# Designing a nanobody against a Paragonimus homeobox protein

A tyrosine, with an aromatic ring for packing and a hydroxyl for hydrogen bonding, stands out on the mostly helical site studied here. The target is a homeobox domain-containing protein from Paragonimus, and the binder is a 119-residue nanobody. All structures and binding effects are computed, and only experiments could confirm them.

Target sequence: MKRDVTTREERSECPEETQSSSSPRRRRRTAFTQSQLAYLEHSFQLQRYLSVPERADLAAQLELTEAQVKTWYQNRR

Starting nanobody: QVQLQESGGGLVQAGGSLRLSCAASGTIFRMNISGWYRQAPGKQREWVAGINSYGRTDYADFVKGRFTISRDNAKNTVFLQMNSLKPEDTAVYYCNRLELSRGTYYDPWGKGTQVTVSS

Numbering runs sequentially along each chain, without an antibody numbering scheme. In the starting model, the binder's I33 and L98 rest against target Y39 and H42, while its R30 forms a salt bridge with target D57. Every substitution is made in the binder, and each round is compared with the parent, the best design so far.

Round 1. Q: What does Y54N/D58G/G103Y do across CDR2 and CDR3? A: It is favored by the calculation and becomes the parent. Binder position 54 gives up its contacts with target E54 and D57, G58 only grazes target L46, and Y103 finds no steady partner. The pose shifts, bringing binder M31 against target Y39 and L62 and framework W47 against L46. This nonpolar packing may outweigh the lost hydrogen bonds, though no single substitution can be credited.

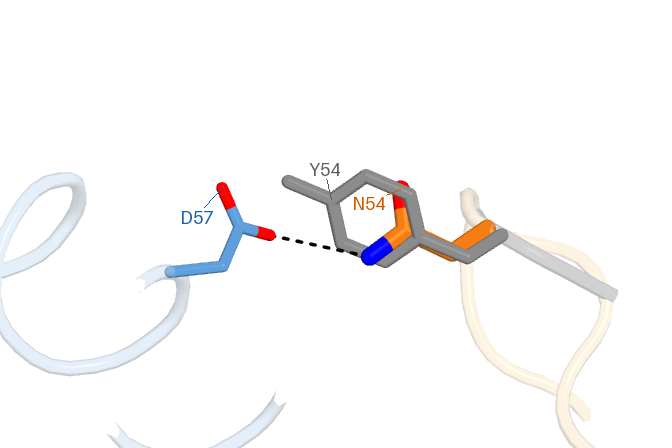
Y54N near target D57, with the old binder laid onto the new pose; in close-ups, old side chains are gray, new ones orange and target residues blue. Dashes in these pictures mark polar contacts in a single prediction; some don't hold up in repeat predictions, and the text doesn't count them.

Round 2. Q: How does L100N fare in CDR3? A: It is strongly disfavored by the calculation. The leucine lies against target S35 and Y39, whereas the asparagine variant has no reliable pose. A polar amide probably makes a poor replacement beside the aromatic ring.

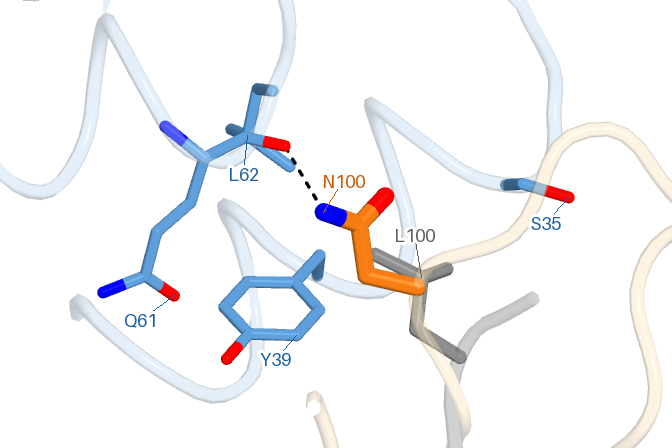
L100N with target S35, Y39, Q61 and L62.

Round 3. Q: What about L100V at the same position? A: It is expected to enhance affinity and is carried forward. Valine leaves target S35 but still touches Y39, and binder R102 now reaches target E63. A shorter side chain that remains nonpolar may let the loop settle more comfortably.

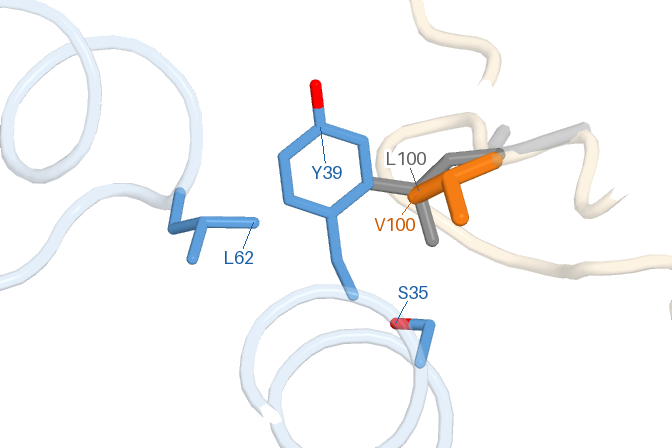
L100V with target S35, Y39 and L62.

Round 4. Q: What follows from V100W/Y105N in CDR3? A: The pair is expected to reduce affinity. Tryptophan spreads over target S35, Q36, Y39 and L62 and hydrogen bonds to the Q61 backbone. However, position 105 loses target Q34 and A38, and binder N96 and D107 lose hydrogen bonds to target H42. A broader footprint at one position does not ensure a better interface.

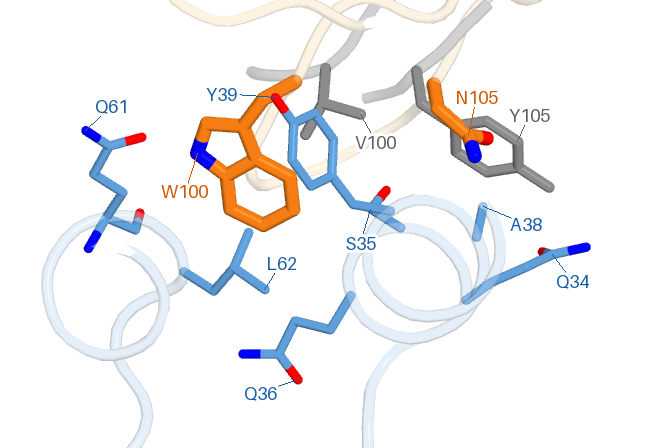
V100W/Y105N with target residues including S35, A38, Y39 and L62.

Round 5. Q: How does N32S/Y103G, in CDR1 and CDR3, compare? A: The calculation strongly favors it, making it the new parent. S32 hydrogen bonds through its backbone to target Y39, which N32 only brushed. The restored G103 forms a backbone-to-backbone hydrogen bond with target Q61, where tyrosine had no stable contact. In the shifted pose, binder R30 regains its salt bridge to target D57, and M31 meets D57 and L58. Smaller residues may let the loops approach more closely, but their contributions are not separated.

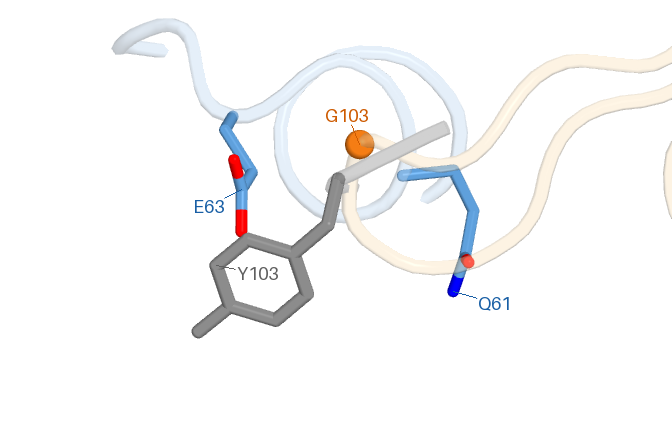
Y103G near target Q61 and E63, with the old binder laid onto the new pose.

Round 6. Q: What is the effect of I33P/G50P/D107R, one substitution in each CDR? A: A large drop in affinity is expected, and no dependable pose emerges. I33 had covered target Y39, H42 and S43, while the other positions contributed little direct contact. Proline restricts the backbone and lacks an amide hydrogen, so distorted strands or loops are a possible cause.

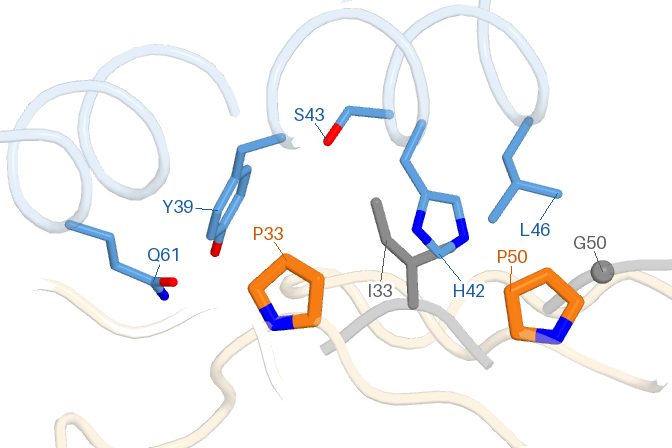
I33P/G50P with target residues including Y39, H42, S43 and L46.

Round 7. Q: What comes of M31I/N54Y/V100L, again spanning the CDRs? A: The calculation strongly disfavors it. I31 retains only Q61 from methionine's contacts with target Y39, D57, L58 and Q61. Y54 trades target Q47 and E54 for D57, and L100 loses Q61. The pose moves, breaking the binder's R30 salt bridge and backbone bonds from S32 and R102. Branched isoleucine may lack methionine's flexible reach.

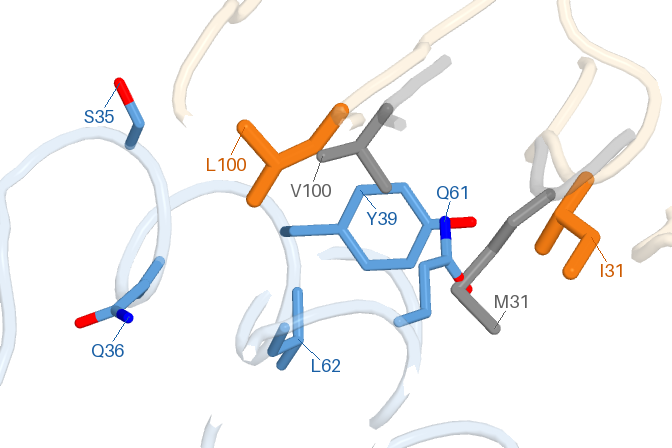
V100L and M31I near target Y39, Q61 and L62, with the old binder laid onto the new pose.

Round 8. Q: What happens with G103K alone in CDR3? A: It is expected to reduce affinity sharply. The backbone bond to target Q61 disappears, and lysine finds no lasting partner. As the pose shifts, binder R30 and M31 leave target D57, and S32 loses its bond to Y39. Since tyrosine also made no steady contact here, the loop probably benefits from glycine's small size or backbone freedom.

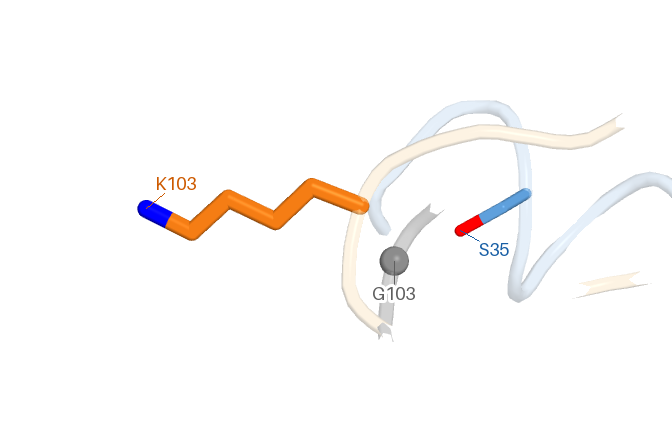
G103K near target S35, with the old binder laid onto the new pose.

Round 9. Q: Where does I33Y/R102S, in CDR1 and CDR3, lead? A: It is heavily disfavored by the calculation. Y33 keeps target Y39 and H42 but exchanges S43 for L46, and S102 loses arginine's backbone bonds to Q61. Binder S53 gains hydrogen bonds to target Y39 and Q61 in a shifted pose, yet R30 and M31 leave D57. The larger ring may displace CDR1, although either substitution could be responsible.

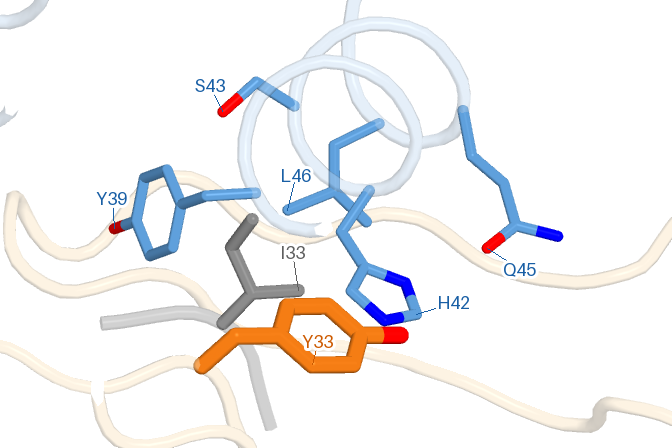
I33Y with target residues including Y39, H42, S43 and L46.

Round 10. Q: What does R56L do in CDR2? A: Predicted affinity falls steeply. Leucine touches target Q47 just as arginine does, but neighboring binder N54 loses its hydrogen bond to Q47 and its contact with target E54. Arginine may support this polar edge, perhaps through attraction to the acidic E54.

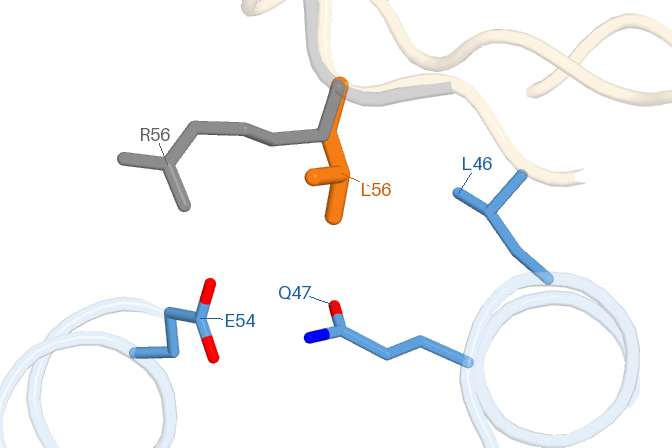
R56L near target L46, Q47 and E54, with the old binder laid onto the new pose.

Round 11. Q: How is D107W, late in CDR3, judged? A: It is disfavored by the calculation. Aspartate has no steady target contact in the parent, while tryptophan lies against target A38 and H42. That added packing leaves the decline unexplained.

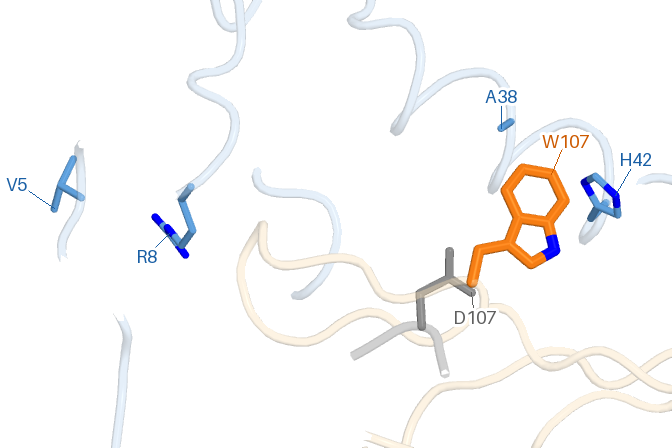
D107W with target V5, R8, A38 and H42.

Round 12. Q: What results from Y105K in CDR3? A: A major loss of affinity is expected, with no trustworthy pose. The parent's tyrosine covers target S35, Q36, Y39 and L62. A flexible, charged lysine probably cannot replace that broad, flat surface.

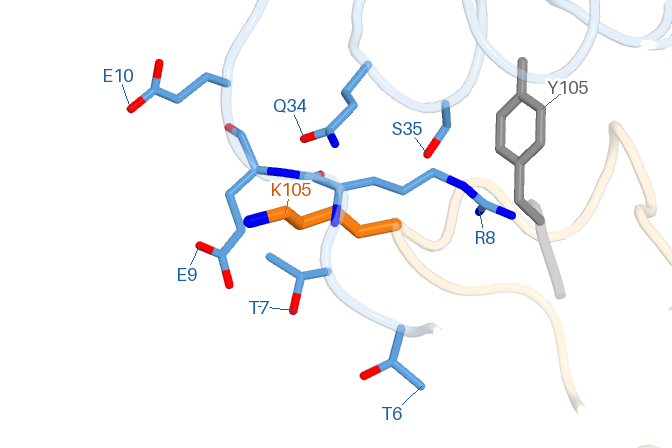
Y105K, laid onto the parent's pose, near target residues including R8, Q34 and S35.

Round 13. Q: How does M31W/I51W/S101Q fare across the CDRs? A: The calculation strongly disfavors it and cannot place the binder with confidence. M31 had fitted among target Y39, D57, L58 and Q61, whereas I51 and S101 made only glancing contact. Tryptophan could crowd the interface at 31 or the nanobody's own fold at 51.

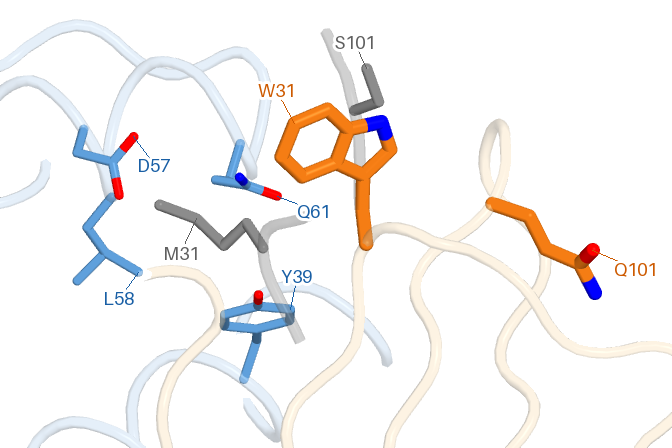
M31W and S101Q with target Y39, D57, L58 and Q61.

Round 14. Q: What about S101T/R102K, neighbors in CDR3? A: These are expected to reduce affinity greatly. T101 has no steady contact, and K102 swaps the backbone bonds to target Q61 for a salt bridge with E63. The pose shifts, pulling binder R30 and M31 from target D57. Preserving charge is evidently not enough to preserve this arrangement.

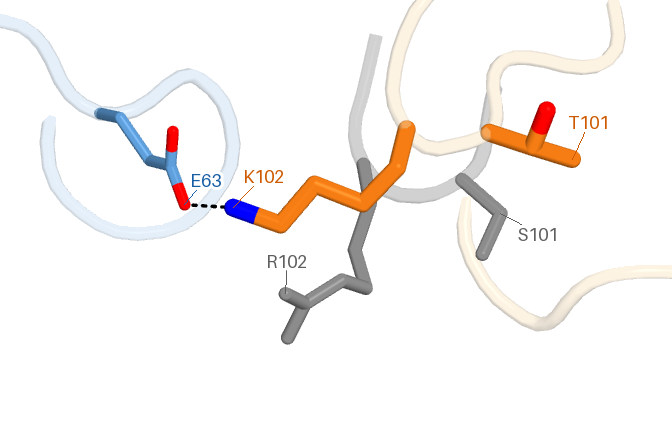
R102K and S101T near target E63, with the old binder laid onto the new pose.

Round 15. Q: What does L98S/R102H/P108G do within CDR3? A: It is strongly disfavored by the calculation. H102 keeps the backbone bonds to target Q61, and position 108 remains without steady contact. S98 still touches target Y39 but replaces packing on H42 with a hydrogen bond, while binder N54 loses target Q47 and E54. Reduced nonpolar cover or a looser loop may contribute.

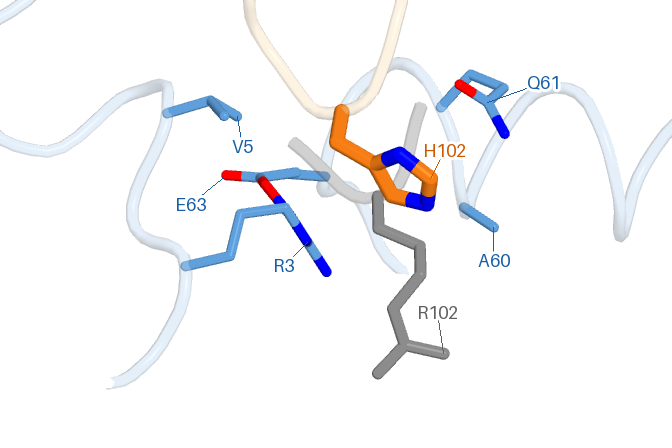
R102H with target residues including A60, Q61 and E63.

Round 16. Q: What follows from I33L/N54D/Y105F, one in each CDR? A: Affinity is expected to fall markedly. L33 and F105 touch the same target residues as their predecessors. D54, however, loses the hydrogen bond to target Q47 and puts a negative charge beside target E54. Repulsion is a plausible cause, though it is not tested alone.

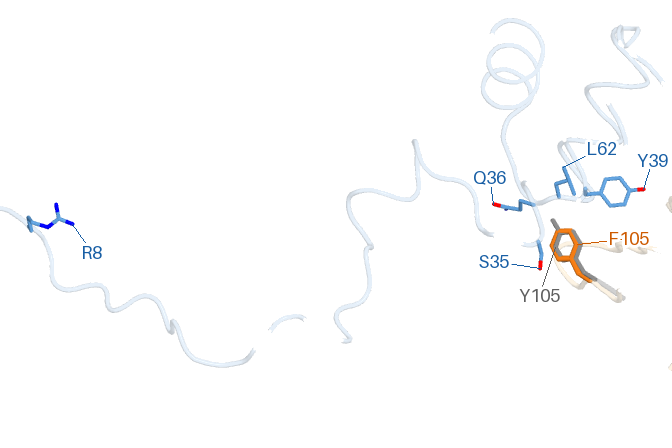
Y105F with target residues including S35, Q36, Y39 and L62.

Round 17. Q: How does R30S/R102S/D107P, in CDR1 and CDR3, compare? A: The calculation disfavors it by a wide margin. S30 loses the salt bridge to target D57, S102 loses the backbone bonds to Q61, and P107 adds no steady contact. The pose shifts, and binder S32 and N52 lose their bonds to target Y39 and Q47. The arginines probably help position the loops.

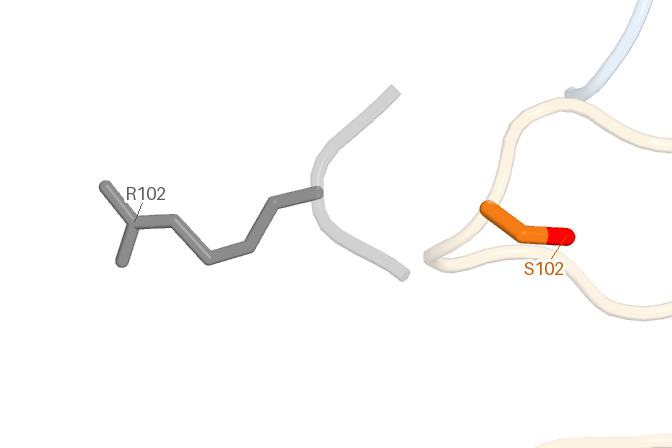
R102S, with the old binder laid onto the new pose and no target residue close enough to draw.

The best design overall comes from round 5 and carries N32S/Y54N/D58G/L100V relative to the start. It is strongly favored over the starting nanobody, and its interface is predicted with confidence.

Final nanobody: QVQLQESGGGLVQAGGSLRLSCAASGTIFRMSISGWYRQAPGKQREWVAGINSNGRTGYADFVKGRFTISRDNAKNTVFLQMNSLKPEDTAVYYCNRLEVSRGTYYDPWGKGTQVTVSS

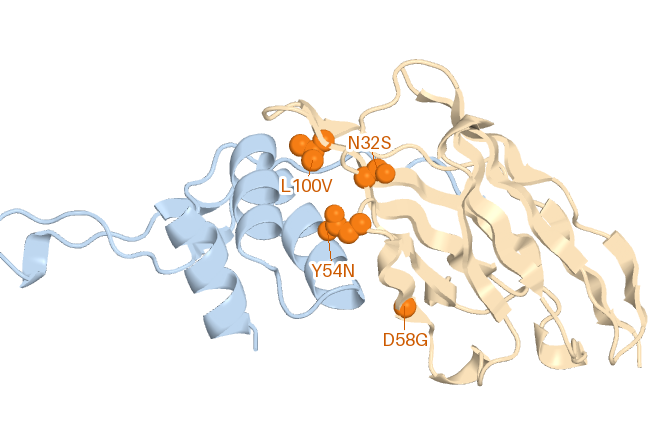
The final complex, with the target pale blue, the binder pale orange and side chains that differ from the start as orange spheres.

The predictions favor surrounding target Y39 and its neighbors with well-fitted, largely nonpolar binder side chains: flexible M31, aliphatic I33 and L98, compact V100 and aromatic Y105, with W47 against target Q45 and L46. Around this patch, they favor binder R30 paired with target D57, and polar N52, N54 and R56 facing target Q47. Backbone hydrogen bonds complete the interface, from binder S32 to target Y39 and from R102 and G103 to target Q61.

They argue against asparagine at binder position 100, lysine at 103 or 105, leucine at 56 and tryptophan at 107. Less certainly, because these were tested in combinations, they discourage prolines at 33 and 50, bulky rings at 31 and 33, and a negative charge near target E54. New contacts tend not to pay when they cost the binder its hold on target D57 and Q61.